The starting design is a 67-residue helical minibinder directed at a DUF1934 domain-containing protein from Alicyclobacillaceae. Its first and third helices and its C-terminal loop rest against the target's strands and adjoining loops. All structures and binding outcomes described here are computed, not measured.

Target sequence: MCATVTDAKRVPLRWERREFTDSGTVQHNVDCVEAATWTVKQGRHYLRYEEAEGGTFTTLCLDRQELTLVRHGEVTWNCAFRPGHETASTMHAHGLVFGVRVQTKSFEAEFNQEGGRLALSYRLWLNADSEEVQQEVLVIVMFGNFVNQST

Starting design: MSELVEEWIEQVERLAQFAGEEGREFARRFKRAAENAESDEDFERRSAELRREFVRFVLKNYPRFFR

In silico complex, binder last:
Amino acid sequence: MCATVTDAKRVPLRWERREFTDSGTVQHNVDCVEAATWTVKQGRHYLRYEEAEGGTFTTLCLDRQELTLVRHGEVTWNCAFRPGHETASTMHAHGLVFGVRVQTKSFEAEFNQEGGRLALSYRLWLNADSEEVQQEVLVIVMFGNFVNQST
Amino acid sequence: MSELVEEWIEQVERLAQFAGEEGREFARRFKRAAENAESDEDFERRSAELRREFVRFVLKNYPRFFR
């Protein structure tokens, strides 16, 4: 019995990403993982998993105020999504290096004892030297029993 | 050709190793811009649109790099 340790749960996780333009959704990608490790410490939710395509290991740390994404492996990228803020980071993928700026526009999170849901929207720029390339992005993350509720 | 330009070319050639013919075509175009450039500033001018095309290509074809 682990009375002094927060019990880790293995839960399904769904990461949905949509890129928008004025014409509507231009890309829609869904990543589903059957068993992410979920731990709660001091009101913060930690989710750890290998991404569905394999080779990239992700830790999410989230609460009602921000999401921190730590990815390493085939893609290495540490980024924070903080509502009302712009954050800068660097992503490495297959020997490529990108400067990434994220402006988080909205952030809505909901948790219970059986799972959680996060909806966030952000604007993305690559390579800080160019202001001409950007995306408008909506992300829906669900884990635990919220995955079934979204269907 | 400066070390910065050479590092850029090596980066794009690494894309070519996993992105197939489209990646190889970007690498060839960047190499031609570097070969024709008279300076780092001239390379930046010659490659400006190509760099924008490359970023659009990555965003379109490798969205899983980004979450």

Helix 1 lies along the target stretch from His94 to Val97, while helix 3 meets target Phe98, Leu126, Gln135 and Gln27. In the binder's terminal loop, Phe65 and Phe66 pack around target Met91, and Arg64 and Arg67 both form salt bridges with target Asp31.

Design 1 changes glutamate 7 to tyrosine and phenylalanine 18 to leucine, both in helix 1, and is predicted to be beneficial. Glu7 has no steady target contact, whereas Tyr7 hydrogen-bonds to the backbone of target Val97. Leu18 preserves the packing on target His94 with a smaller side chain. The added bond may help anchor the helix, although neither mutation is tested alone. Both carry forward into the best design so far.

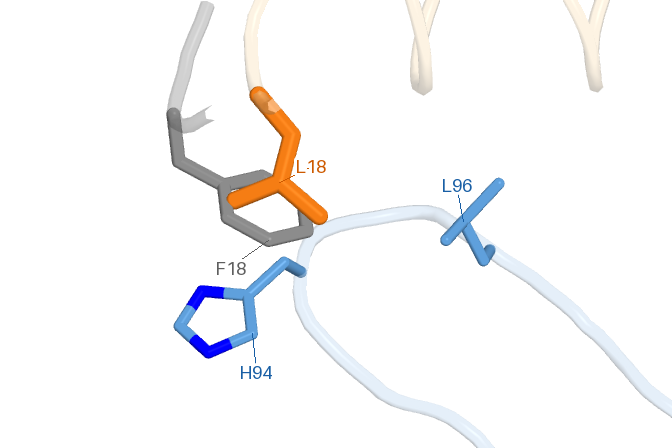
Phenylalanine 18 to leucine near target His94 and Leu96, with the old side chain gray, the new one orange and target residues blue. The close-ups each come from a single predicted structure, whose polar contacts are dashed; the description keeps to bonds found in a majority of the models.

Design 2 combines glutamine 11 to asparagine, leucine 15 to phenylalanine, leucine 59 to phenylalanine and phenylalanine 66 to tyrosine. It is predicted to be strongly deleterious, and cannot be placed reliably on the target. Before mutation, Leu59 and Phe66 both pack on target Leu126, so added bulk and a hydroxyl may disturb a shared hydrophobic patch.

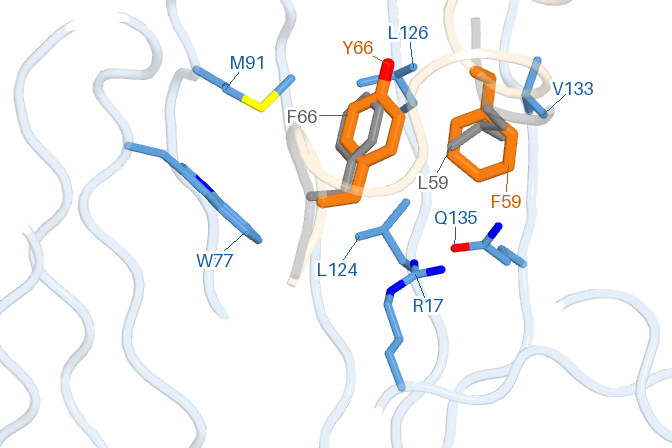
Phenylalanine 66 to tyrosine and leucine 59 to phenylalanine, with target Met91, Leu126 and Gln135.

In design 3, the loop mutations phenylalanine 65 to leucine and arginine 67 to valine are predicted to be highly deleterious. Leu65 retains target Met91 and Ala93 but no longer reaches His94. Val67 finds hydrophobic partners, including target Trp77 and Phe81, but gives up arginine's salt bridges to target Asp31 and Glu51. The new packing apparently does not compensate.

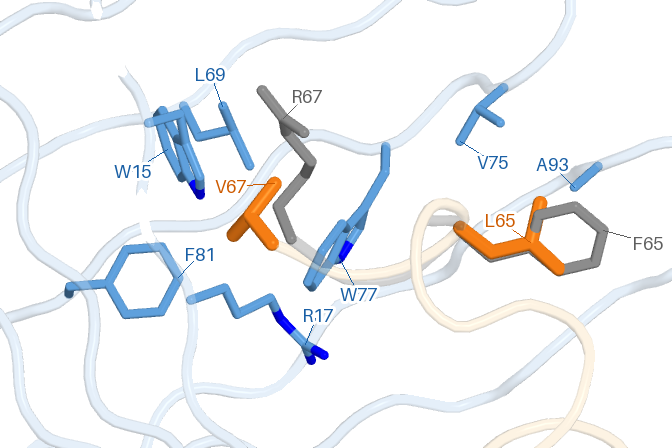
Arginine 67 to valine and phenylalanine 65 to leucine, with target Trp15, Trp77, Phe81 and Ala93.

Design 4 introduces leucine 15 to phenylalanine, leucine 59 to tryptophan, lysine 60 to leucine and arginine 67 to glutamate. The set is predicted to be severely deleterious, with no dependable binding position. Glu67 would put a negative charge near target Asp31 and Glu51, and Trp59 may be too large for leucine's place on target Leu126.

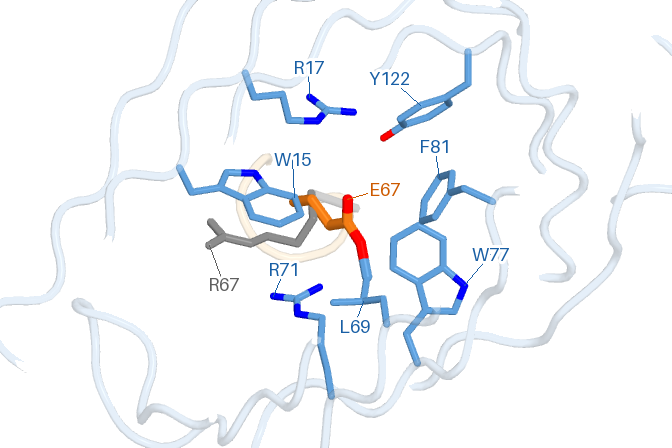
Arginine 67 to glutamate among target Trp15, Leu69, Arg71 and Tyr122.

Design 5, with arginine 14 to lysine, arginine 52 to serine, proline 63 to glutamate and phenylalanine 65 to aspartate, is predicted to be strongly deleterious. Its placement is unresolved. Aspartate is a poor chemical match for target Met91 and Ala93, where Phe65 packs, and removing Pro63 from beside target Gln27 and Asn29 may loosen the loop.

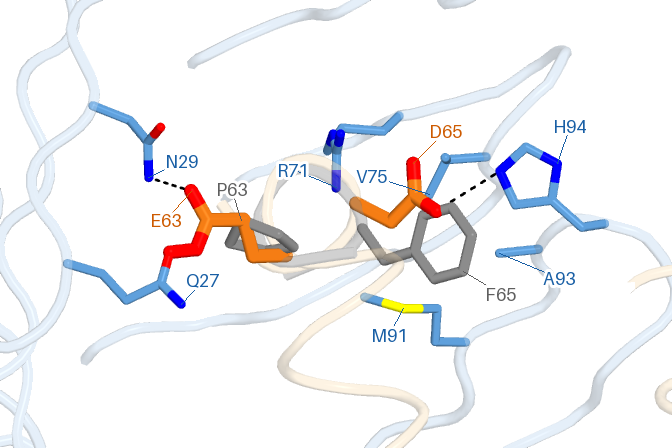
Phenylalanine 65 to aspartate and proline 63 to glutamate, with target Gln27, Asn29, Met91 and Ala93.

Design 6 pairs glutamine 11 to asparagine with arginine 67 to leucine and is predicted to be deleterious. Asn11 reproduces glutamine's contacts with target Leu96 and Val97. Leu67 keeps the backbone hydrogen bonds but exchanges arginine's salt bridges and packing for contact with target Phe81 and Leu120, making it the likelier cause.

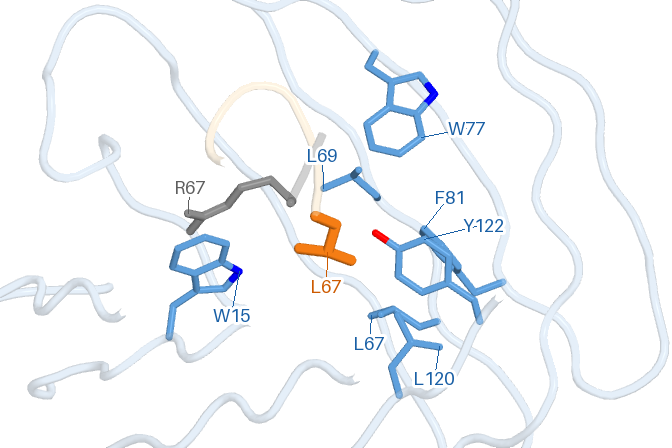
Arginine 67 to leucine, with target Trp15, Phe81, Leu120 and Tyr122.

Design 7 carries arginine 14 to methionine, lysine 60 to arginine, arginine 64 to serine and phenylalanine 65 to isoleucine. A strongly deleterious effect is predicted. Ser64 hydrogen-bonds to target Glu53 but loses the salt bridge to Asp31 and the bond to the Val30 backbone, which may weaken the loop's hold. Ile65 and Arg60 keep their predecessors' partners, while Met14 retains target Gly95 but not Leu96.

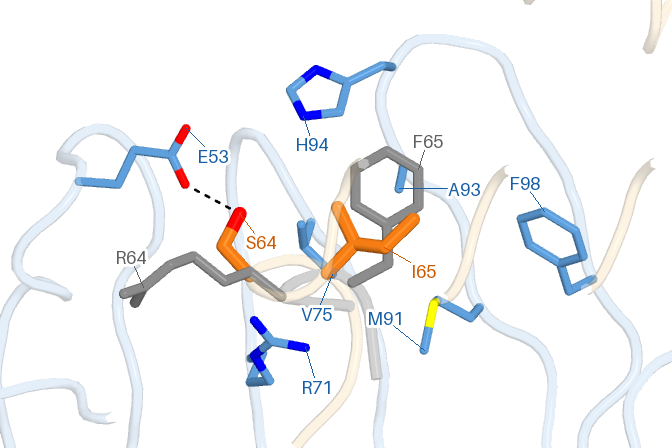
Phenylalanine 65 to isoleucine and arginine 64 to serine, with target Glu53, Arg71, Met91 and His94.

For design 8, leucine 59 to valine and proline 63 to aspartate are predicted to be highly deleterious. The shorter Val59 keeps target Gln135 but falls short of Leu126, and Asp63 keeps target Gln27 but leaves Asn29. Binder Arg64 also loses its salt bridge to target Asp31, perhaps because the loop is less constrained without proline.

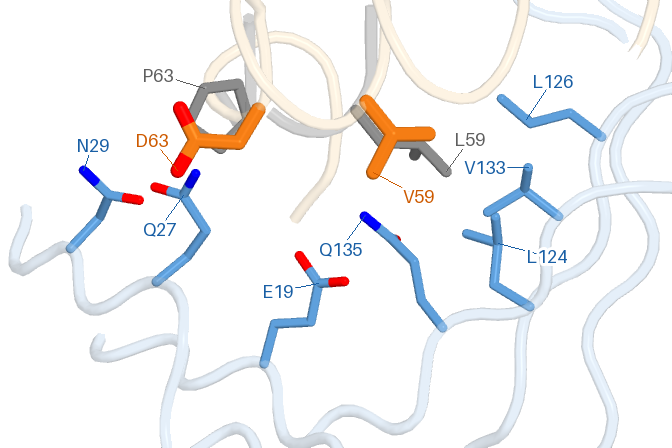
Leucine 59 to valine and proline 63 to aspartate, with target Gln27, Asn29, Leu126 and Gln135.

Design 9 changes tyrosine 7 to alanine, lysine 31 to arginine, glutamate 35 to alanine and proline 63 to serine, and is predicted to be strongly deleterious. Ala7 cannot bond to target Val97 as tyrosine does, and Ser63 only grazes target Gln27 and Asn29. Binder Arg14 and Phe54 also lose their packing. Positions 31 and 35, in helix 2, have no steady target contact before or after.

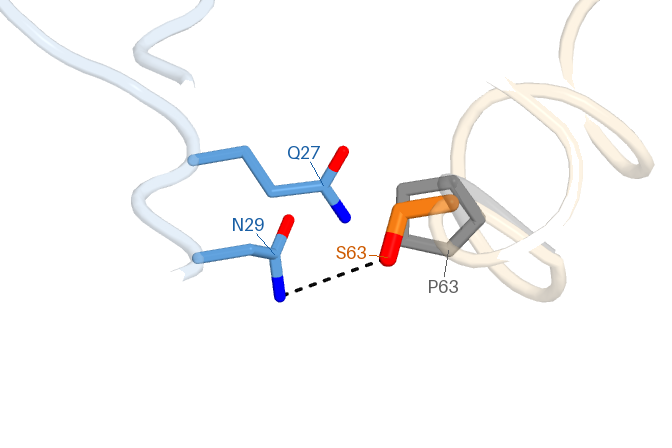
Proline 63 to serine beside target Gln27 and Asn29.

In design 10, phenylalanine 65 to methionine and phenylalanine 66 to methionine are predicted to be severely deleterious. Both methionines keep the old partners and add others, target Phe98 for Met65 and target Trp77 and Leu124 for Met66. However, binder Tyr7 and Gln11 lose their hydrogen bonds to target Val97. Flexible chains may position the binder less precisely than rigid rings, despite touching more residues.

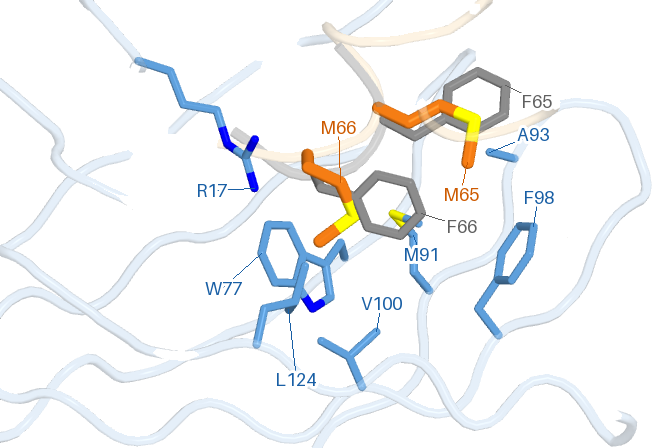
Phenylalanines 65 and 66 to methionine, with target Trp77, Met91, Phe98 and Leu124.

Design 11 combines glutamate 10 to histidine, arginine 14 to methionine, valine 55 to arginine and lysine 60 to arginine, and is predicted to be beneficial. His10 hydrogen-bonds to the backbone of target Gly95, where glutamate has no steady contact. Arg55 still packs on target Leu126, and its longer, charged chain adds a salt bridge to Asp129. These additions plausibly explain the gain, since Met14 and Arg60 preserve existing contacts. All four mutations enter the best design so far.

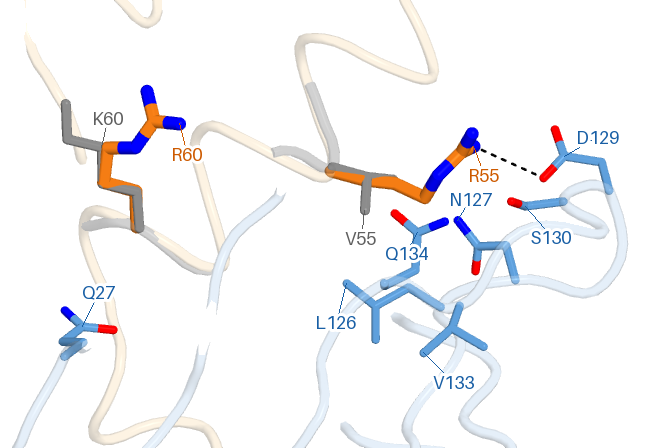
Valine 55 to arginine and lysine 60 to arginine, with target Gln27, Leu126 and Asp129.

Design 12 introduces isoleucine 9 to leucine, valine 12 to alanine, lysine 31 to histidine and glutamate 44 to arginine. The combination is predicted to be beneficial. None of these positions steadily touches the target before or after, so the contacts do not explain the result. Effects on the binder's own fold or charge are possible. This becomes the best design so far.

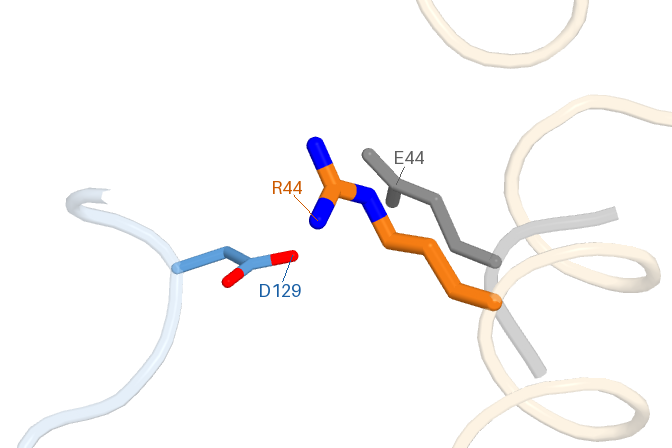
Glutamate 44 to arginine, shown with target Asp129.

In design 13, valine 58 to phenylalanine and arginine 60 to asparagine, both in helix 3, are predicted to be deleterious. Phe58 extends valine's packing on target Phe98 to Met91 and Leu96. Asn60, however, loses the backbone hydrogen bond with target Gln27, and binder Arg64 loses its salt bridge to target Asp31. The larger ring may displace the helix and loop.

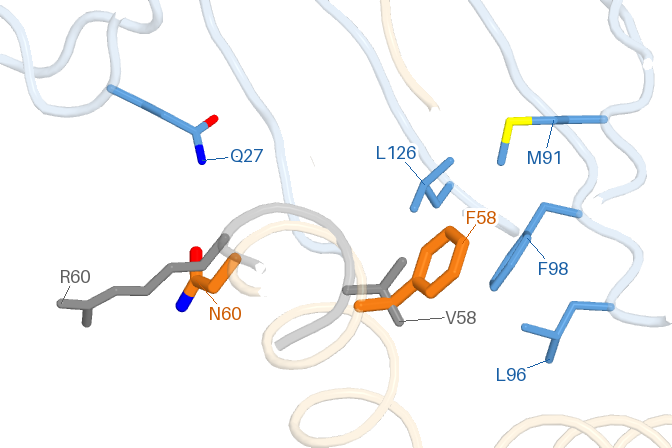
Valine 58 to phenylalanine and arginine 60 to asparagine, with target Gln27, Met91, Leu96 and Phe98.

Design 14 makes the mutations tyrosine 7 to phenylalanine, arginine 52 to alanine, arginine 55 to glutamate and leucine 59 to methionine. Together they are predicted to be neutral. Phe7 still packs on target Val97 but lacks tyrosine's hydrogen bonds, and the salt bridges to target Asp129 disappear. In exchange, Glu55 hydrogen-bonds to target Asn127, and both Glu55 and Met59 add packing on target Val133. Position 52 remains peripheral. Gains and losses may cancel, and the mutations are not retained.

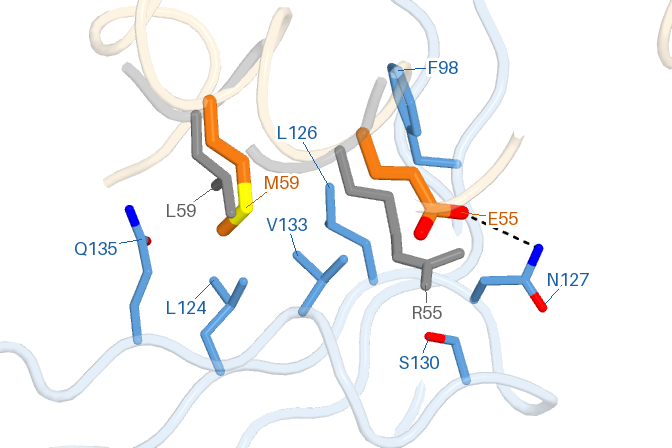
Leucine 59 to methionine and arginine 55 to glutamate, with target Leu126, Asn127, Val133 and Gln135.

Design 15, with tryptophan 8 to phenylalanine and methionine 14 to arginine, is predicted to be strongly deleterious. Position 8 only brushes the target with either residue. Arg14 keeps the packing on target Gly95 and Leu96 and adds a hydrogen bond to the His94 backbone. The contacts therefore do not account for the loss, though Trp8 may support the binder's fold.

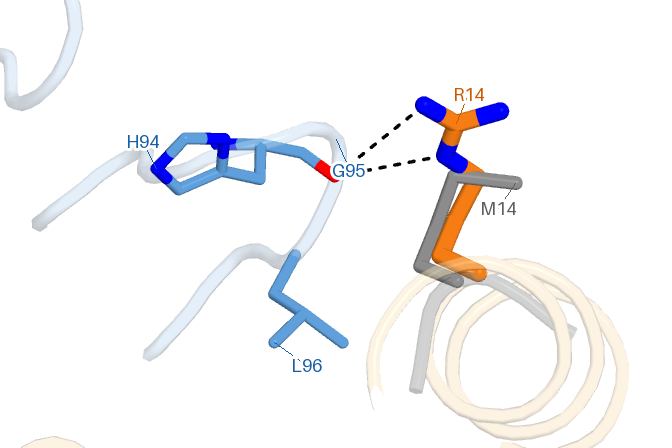
Methionine 14 to arginine beside target His94, Gly95 and Leu96.

Design 16 changes arginine 52 to serine, proline 63 to leucine, phenylalanine 65 to tyrosine and phenylalanine 66 to arginine. The predicted effect is severely deleterious, and no reliable binding arrangement emerges. Arg66 would bring a charge to the hydrophobic surface of target Met91, Phe98 and Leu126, while the loop also loses its proline.

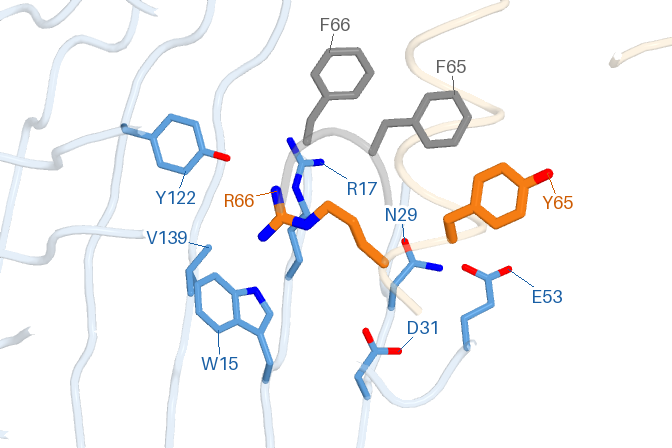
Phenylalanine 66 to arginine and phenylalanine 65 to tyrosine, laid onto the earlier design's pose, with target Trp15, Arg17, Asp31 and Tyr122.

In design 17, phenylalanine 65 to asparagine and phenylalanine 66 to tyrosine are predicted to be highly deleterious. The small, polar Asn65 loses target Val75 and His94. Tyr66 loses target Phe98, and its backbone bonds to target Arg17 in place of Tyr122. Both mutations add polarity where nonpolar rings seem to fit better.

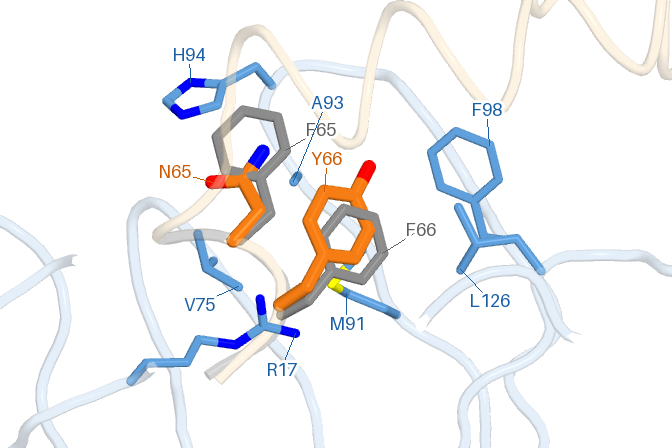
Phenylalanine 66 to tyrosine and phenylalanine 65 to asparagine, with target Arg17, Val75, His94 and Phe98.

Design 18 pairs phenylalanine 65 to lysine with arginine 67 to lysine and is predicted to be deleterious. Lys65 leaves target Met91 and Ala93 but gains a salt bridge to Glu53 and a hydrogen bond to His94. Lys67 keeps the salt bridge to target Glu51 but not to Asp31. The charge pairing may partly offset the lost packing.

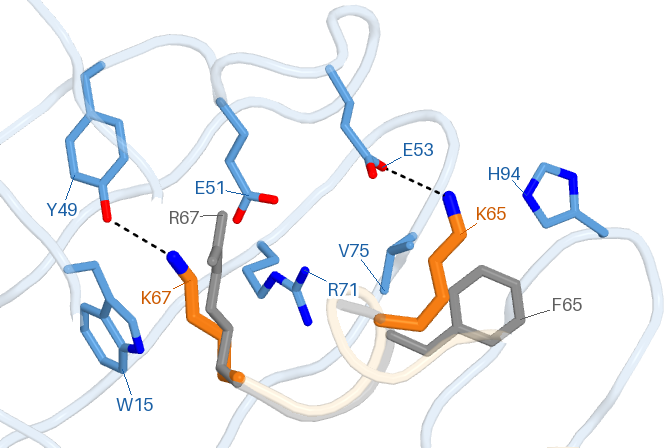
Arginine 67 to lysine and phenylalanine 65 to lysine, with target Glu51, Glu53, Val75 and His94.

The best design overall is design 12, which accumulates the mutations of designs 1, 11 and 12. It is predicted to be a large improvement on the start, with a confidently modelled interface.

Final design: MSELVEYWLHQAEMLAQLAGEEGREFARRFHRAAENAESDEDFRRRSAELRREFRRFVLRNYPRFFR

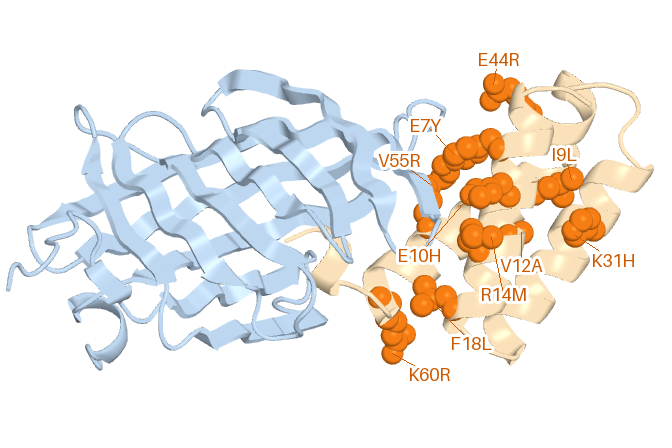
The final complex, with the target pale blue, the binder pale orange and side chains that differ from the start as orange spheres.

The predictions favor keeping the binder's terminal loop intact. Pro63 supplies a rigid residue beside target Asn29, and Arg64 and Arg67 supply long, positive side chains for target Asp31 and, in Arg67's case, Glu51. Phe65 and Phe66 provide nonpolar rings for the surface around target Met91. Every design that alters this loop is predicted to be deleterious, although always with several mutations at once.

Along the helices, the predictions favor Tyr7, His10 and Gln11 as hydrogen-bond partners for the backbone of target Gly95 and Val97, with Met14 and Leu18 packing alongside and Trp8 retained. A compact Val58 suits target Phe98, and leucine, or possibly methionine, at position 59 suits target Leu126. Arg55 pairs with target Asp129, though this bridge appears replaceable. The changes to avoid are polar or flexible substitutes for the loop's phenylalanines, loss of its proline or positive charges, and aromatic bulk at positions 58 and 59.